# A nanobody on the helical face of a RidA protein

The nanobody covers a patch of neighboring helices, and the loops beside them, on a RidA family protein from Actinomycetes. The surface mixes hydrophobic side chains with acidic ones. All structures and binding changes here come from computation, and none has been measured.

Target sequence: MTITIETTPVDETGRLVHAEDATAQLCLAFARLESALAARGLGASAITGLLVRTCTPADPSDLADLVEEWLDGAPVPVDLVGVAHLALPGMLVELSAQVPFTHSDPDPKDRP

Starting nanobody: EVQLVESGGGLVQAGGSLRLSCVASGIVGDTRIMAWYRQPPGNERDWVATIIRRKPRYADSVKGRFTVSRDNAKNTLYLQMNSLEPEDTATYYCWDGRHYIWGQGTLVTVSS

The predicted pose of the binder on its target:
């Protein structure tokens, strides 16, 4: 049984940061993912799948390189998918990670 | 508990150089993303640079002049700042993505 953790490039007040910079947005989304995993007593090794949704007009190869650098050889299936728009104006990236369901967190959360 | 302590700030003339350090103490774990931000007087905090594992990324305003690096054995993040301009005057903050924490900041003043 797995749950999905979704993170977006928002700061601690819920505001979008790094507008116009998809790679900086993905960095922040990964940092927020690390924090969410730590809060559940998990590390990045618990991730069983990653999905990156992007609406940047640029070639997504820079995002793919960033994901690979972050994973550092971990054998995680990754999907990078182009979408027409995301939840906030200026948001170029959304990150979704599948992780094992734990008893201490019985309901999946869909907000960052 | 993890704490970040920045140092190396000070007064420097335009064209000069400074090296900032950020030492992480406590149980750091596998923190993959760290960053430098800065807050100019009377302004909001701006992104400066991020390092994902070994790969640095920079804001356009500092690219070619600043270098971020990391010594994992010492749990230390560095920012080498060259060719400083008065516009670089700010309090510089270290940020740890896994623990979602900030350092106390170190003031850099660049005089003309």
């Amino acid at each position: 049984m797995t749950i999905t953790i979704e993170t977006t490039p928002v700061d601690e007040t819920g505001r979008l940061v790094h507008a116009e910079d998809a790679t900086a947005q993905l960095c922040l989304a990964f940092a927020r993912l690390e924090s969410a995993l730590a809060a559940r007593g998990l590390g990045a090794s618990a991730i069983t799948g990653l999905l990156v949704r992007t609406c940047t007009p640029a070639d997504p190869s820079d995002l793919a390189d960033l994901v690979e650098e972050w994973l550092d050889g971990a054998p995680v299936p990754v999907d990078l998918v182009g979408v027409a728009h995301l939840a906030l104006p200026g948001m170029l990236v959304e990150l979704s990670a599948q992780v094992p369901f734990t008893h201490s967190d019985p309901d999946p959360k869909d907000r960052p | 508990e993890v704490q970040l302590v920045e140092s190396g700030g000070g007064l420097v003339q335009a064209g000069g150089s400074l090296r900032l350090s950020c030492v992480a103490s406590g149980i750091v774990g596998d923190t993959r993303i760290m960053a430098w931000y800065r807050q100019p007087p009377g302004n909001e905090r701006d992104w400066v640079a991020t390092i994902i594992r070994r790969k640095p990324r920079y804001a356009d305003s500092v690219k070619g002049r600043f270098t971020v690096s990391r010594d994992n054995a010492k749990n230390t993040l560095y920012l080498q700042m060259n060719s400083l301009e008065p516009e670089d005057t700010a309090t510089y903050y270290c940020w740890d993505g896994r623990h979602y924490i900030w350092g106390q900041g170190t003031l850099v003043t660049v005089s003309s």

Residues are numbered sequentially along each chain, without an antibody numbering scheme. Mutations are always in the nanobody, and each trial is compared with the incumbent, the best design so far.

## The CDR1 and CDR3 flank

The first trial, R32W+Y100E, lowers predicted affinity. Nanobody R32 lies against target E34 and W70 and hydrogen-bonds to both, whereas tryptophan only grazes E34. At position 100, glutamate leaves target E12 for S35, perhaps repelled by the like charge.

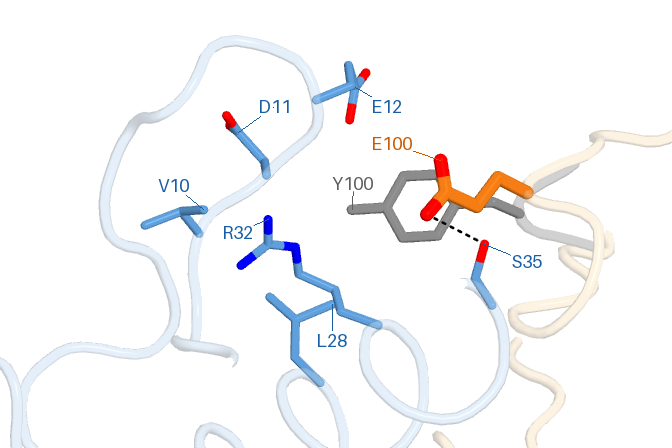
Y100E near target E12, L28 and S35, with the old side chain gray, the new one orange and target residues blue. Here and below, any dashes link polar atoms that lie close in one sampled model; the discussion ignores those that don't recur across predictions.

## CDR2 over the hydrophobic patch

The predicted outcome of T50F+R57F is a gain in binding. Position 50 keeps target C27 and now reaches A24, while position 57 still rests on target T23 and L66. Aromatic rings plausibly suit this largely nonpolar surface better than a hydroxyl and a charge. Nanobody W47 also gains a hydrogen bond to target D21. Both mutations enter the incumbent.

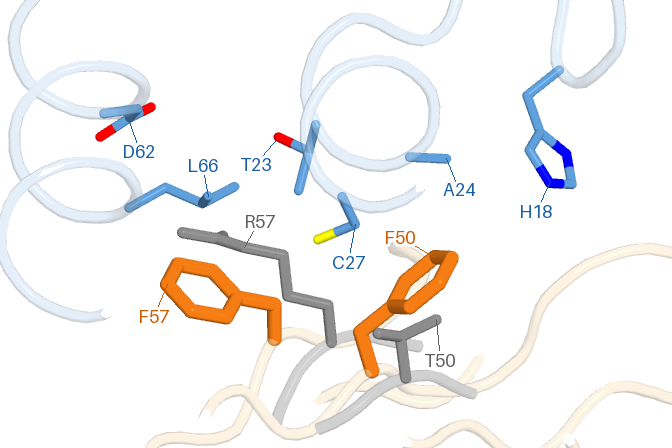
T50F+R57F with target T23, A24, C27 and L66.

## Around target A31 and E34

The G97A+R98Y variant is predicted to bind more weakly than the incumbent. Alanine settles on target A31, which glycine only brushes. Tyrosine reaches target A38 but gives up arginine's contact with E34 and its backbone hydrogen bond to S35. Nanobody I33 also loses target C27.

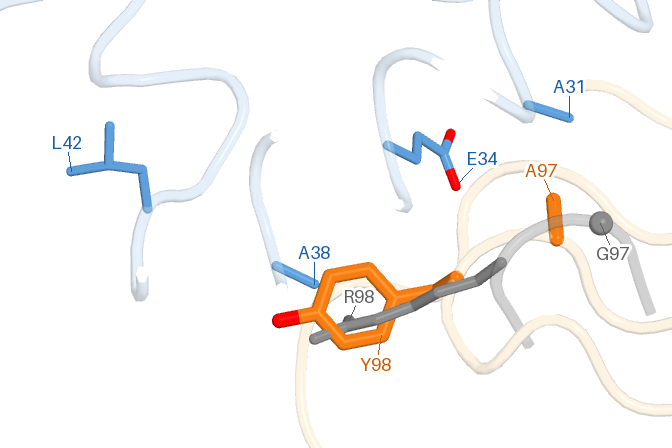
G97A+R98Y with target A31, E34 and A38.

With R32K+G97D, predicted affinity falls sharply. Lysine still touches target E34 and W70, but without arginine's hydrogen bonds. Aspartate sits on target A31 and brings a negative charge close to E34, a likely source of repulsion.

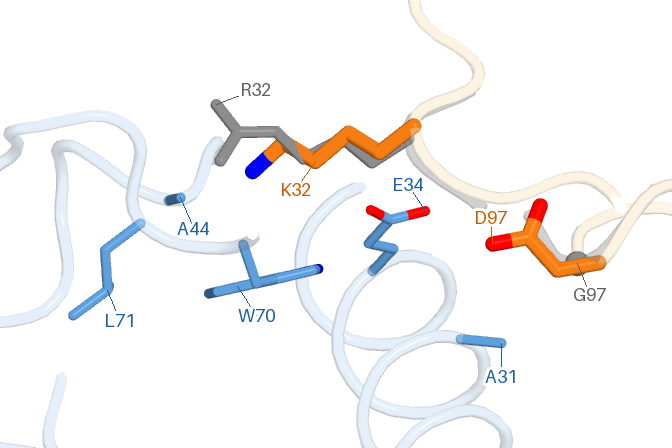
R32K+G97D with target A31, E34 and W70.

For R32A+I52W, the computed outcome is a large loss of binding. Originally, nanobody R32 holds target E34 and W70, and I52 nestles among target C27, L66, E69 and W70. The variant yields no reliable pose, so crowding by tryptophan is only a guess.

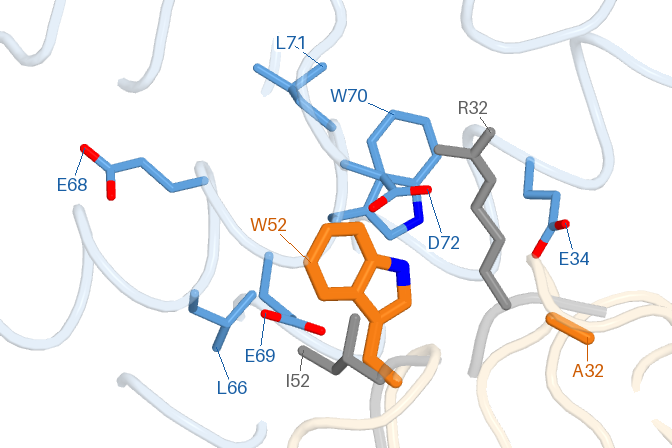
R32A+I52W laid onto the earlier design's pose, with target E34, L66, E69 and W70.

The I52L+Y100W variant is expected to bind on par with the incumbent. Leucine keeps target E69 and W70 but lets go of C27 and L66. Tryptophan trades a hydrogen bond to target E12 for packing on target L28, A31 and R32. The changes may offset each other, and neither is kept.

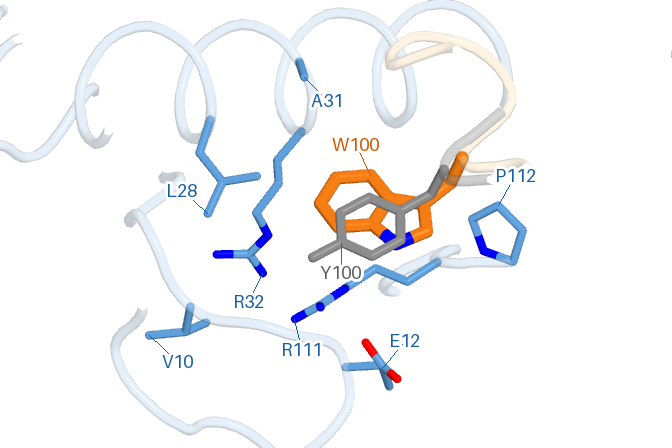
Y100W with target E12, L28, A31 and R32.

Modelled affinity drops steeply with I33H+R98K. Isoleucine fills a hydrophobic spot formed by target C27, F30, A31 and W70, which probably suits polar histidine poorly: it only skims E34 and W70. Lysine barely reaches target E34 and S35, both of which arginine engages.

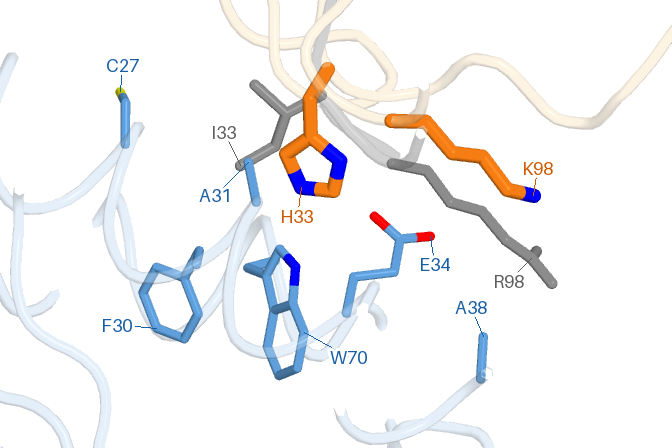
I33H+R98K with target C27, F30, A31, E34 and W70.

G97S+Y100F brings a predicted loss of binding. Serine adds packing on target A31 and a hydrogen bond to E34. Phenylalanine, lacking tyrosine's hydroxyl, leaves target E12 for target A31, R32 and S35. Meanwhile nanobody I33 and I52 both lose target C27, so the new contacts may come at the central patch's expense.

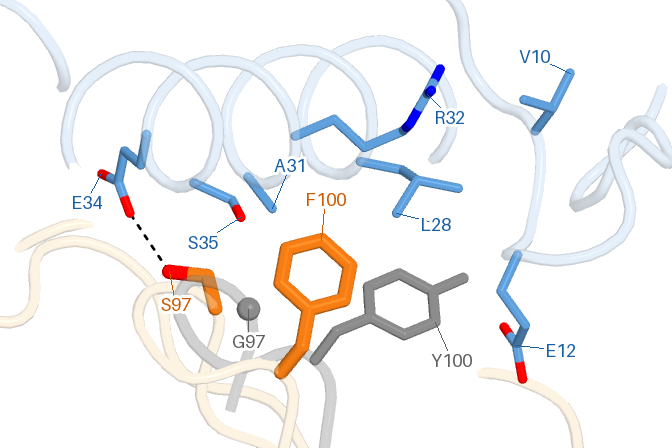
G97S+Y100F with target E12, A31, R32, E34 and S35.

The R32V+G97V variant is expected to match the incumbent, which stays. Valine at 32 retains only packing on target E34, and valine at 97 rests on target A31. Nanobody R53 gains hydrogen bonds to the backbone of target E69 and W70, possibly compensating. The arginine at 32 thus appears replaceable, and position 97 can accept a side chain.

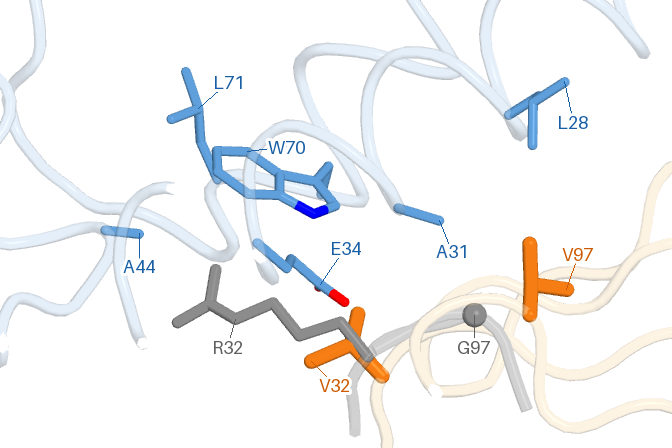
R32V+G97V with target A31, E34 and W70.

With I33P+R98Y, predicted affinity increases, and the pose shifts. Proline sits on target A31 and E34, leaving F30 to nanobody I52, while tyrosine lies along target S35 and A38. Nanobody F50 gains target L28, and nanobody R32 loses its hydrogen bonds to E34 and W70. R98Y also appears in the G97A pair, which is predicted to be weaker, so its value may depend on its partner or on the pose. Both mutations are carried forward.

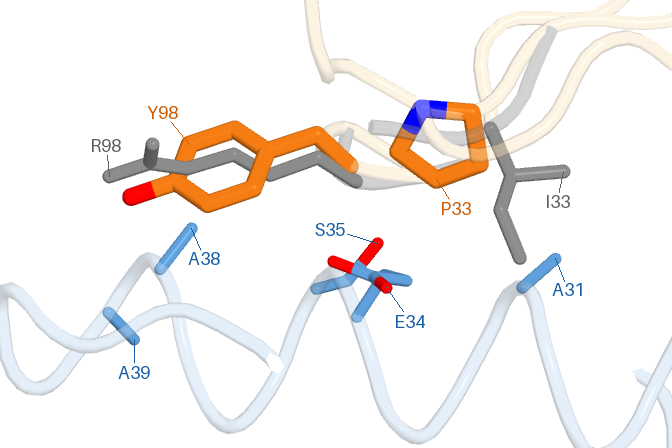
I33P+R98Y with target A31, E34, S35 and A38, the old binder laid onto the new pose.

## CDR2 between target H18 and W70

The modelled outcome of F50Y+I52L is stronger binding. Tyrosine preserves the ring's packing on target C27 and L28, and its hydroxyl adds a hydrogen bond to H18. Leucine exchanges target F30 for E34 while keeping C27, A31 and W70. The new hydrogen bond is an attractive explanation, but the trial does not separate the mutations. Both join the incumbent.

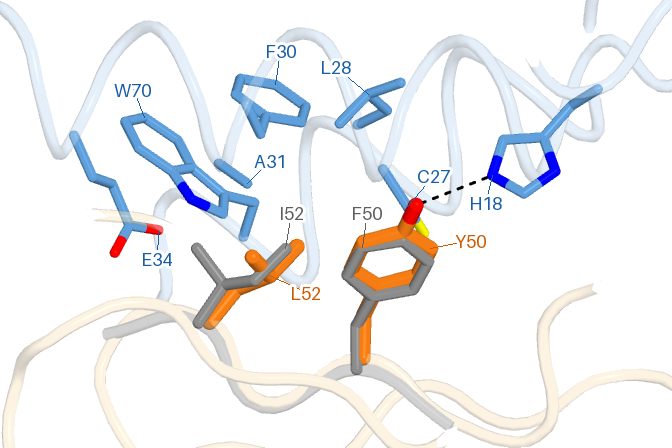
F50Y+I52L with target H18, C27, L28, E34 and W70.

The F57L+Y98T variant is expected to bind far more weakly. Phenylalanine spans target C27, L66, E69 and W70, whereas leucine reaches only T23 and C27. Threonine touches target E34 and bonds to S35 through the backbone, but loses A38. The pose shifts and framework hydrogen bonds to target H18 and D21 disappear, suggesting that one or both rings help seat the nanobody.

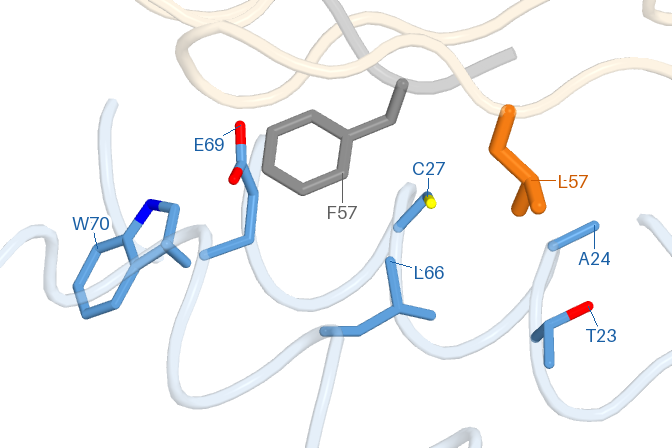
F57L with target T23, C27, L66, E69 and W70.

## CDR1 and the rim near the target's C-terminus

Predicted affinity is maintained with T31L+R32H. Nanobody T31 touches target K109 and D110 and hydrogen-bonds to the backbone of D110 and R111, while leucine finds no stable partner. Position 32 exchanges packing on target P112 for a hydrogen bond to E34. The tail contacts may be worth little, and the incumbent stays.

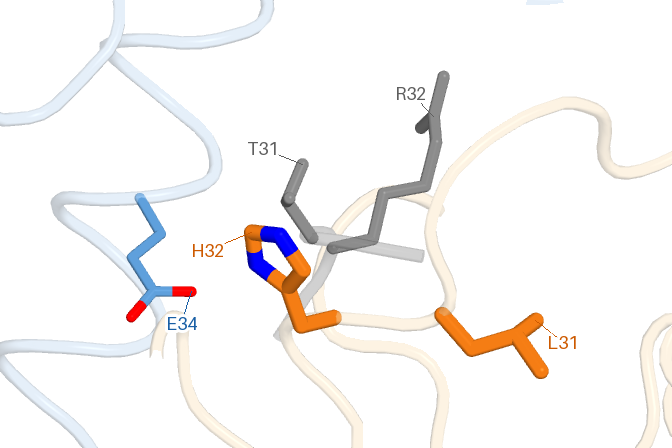
T31L+R32H with target E34, the old binder laid onto the new pose.

R53Y+Y100L produces no real change in computed binding and is not kept. Tyrosine at 53 retains target E34 and A44, but loses a salt bridge to D110 and hydrogen bonds to the backbone of W70 and L71. Removing a positive charge near target K109 may partly repay this. Leucine at 100 only brushes target E12, where tyrosine lies against D11 and E12.

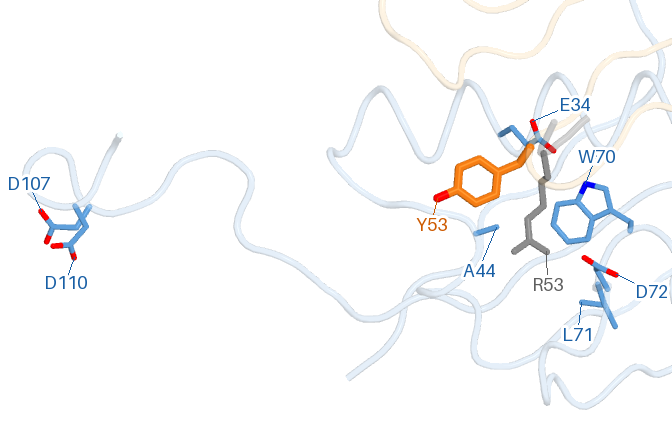
R53Y with target E34, A44, W70, L71 and D110.

The R32L+P33F variant is predicted to bind much more weakly than the incumbent. Position 32 moves from target P112 to E34, and phenylalanine abandons proline's place on target A31 and E34 for C27. The pose shifts, with nanobody D46 and W47 losing target H18. The ring may be too bulky for the site.

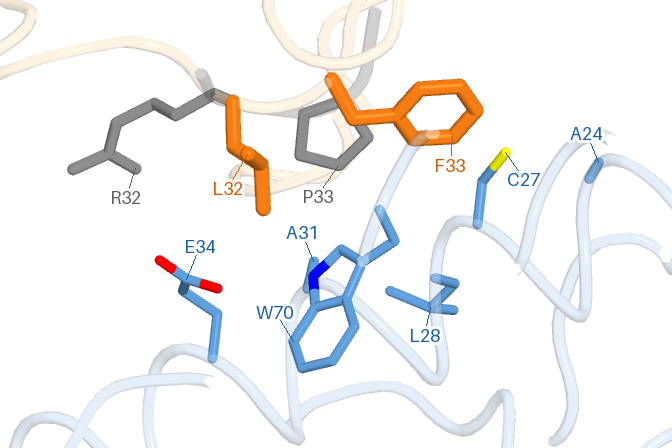
R32L+P33F with target C27, A31 and E34, the old binder laid onto the new pose.

With T31A+R32L, predicted affinity holds steady, and the incumbent stays. Both positions release the target's tail, alanine merely grazing target E34 and leucine A38. Because R32L is tolerated here, P33F is the likelier cause of the previous loss.

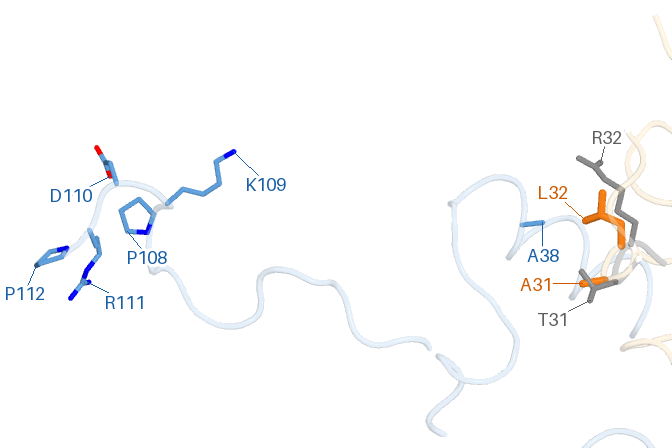
T31A+R32L with target A38, K109, D110, R111 and P112.

## What the target favors

The best design carries I33P+T50Y+I52L+R57F+R98Y relative to the start. It is predicted to bind far more strongly, with a confidently modelled interface.

Final nanobody: EVQLVESGGGLVQAGGSLRLSCVASGIVGDTRPMAWYRQPPGNERDWVAYILRRKPFYADSVKGRFTVSRDNAKNTLYLQMNSLEPEDTATYYCWDGYHYIWGQGTLVTVSS

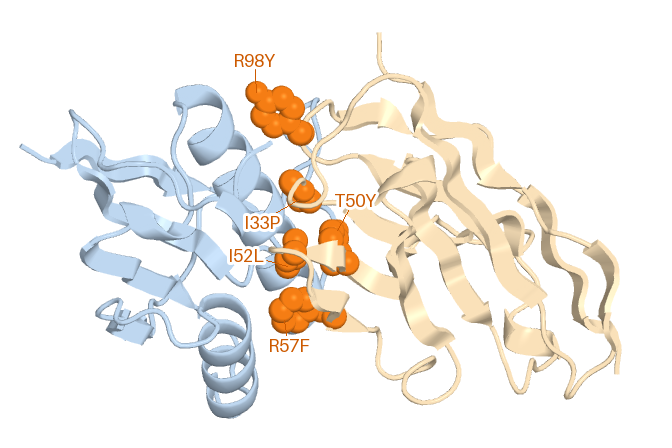
The final complex, with the target pale blue, the nanobody pale orange and side chains that differ from the start as orange spheres.

The predictions favor nonpolar cover over target C27, L28, A31, L66 and W70. In the nanobody, that means aromatic rings at 50 and 57, a medium aliphatic side chain at 52, and compact proline at 33 paired with tyrosine at 98, which lies along target S35 and A38. Tyrosine at 50 can also hydrogen-bond to target H18, beside framework Y37, D46 and W47. Nanobody W95 on target L28 and A31, and K55 paired with target E69 and D72, complete the core and its edge, though neither is tested here.

Nanobody positions 31, 32, 53 and 100 appear more tolerant. The predictions argue against histidine or phenylalanine at 33, tryptophan at 52, shrinking the rings at 57 and 98 together, and acidic side chains facing target E12 or E34. Since every trial changes a pair, these preferences for individual positions remain inferences.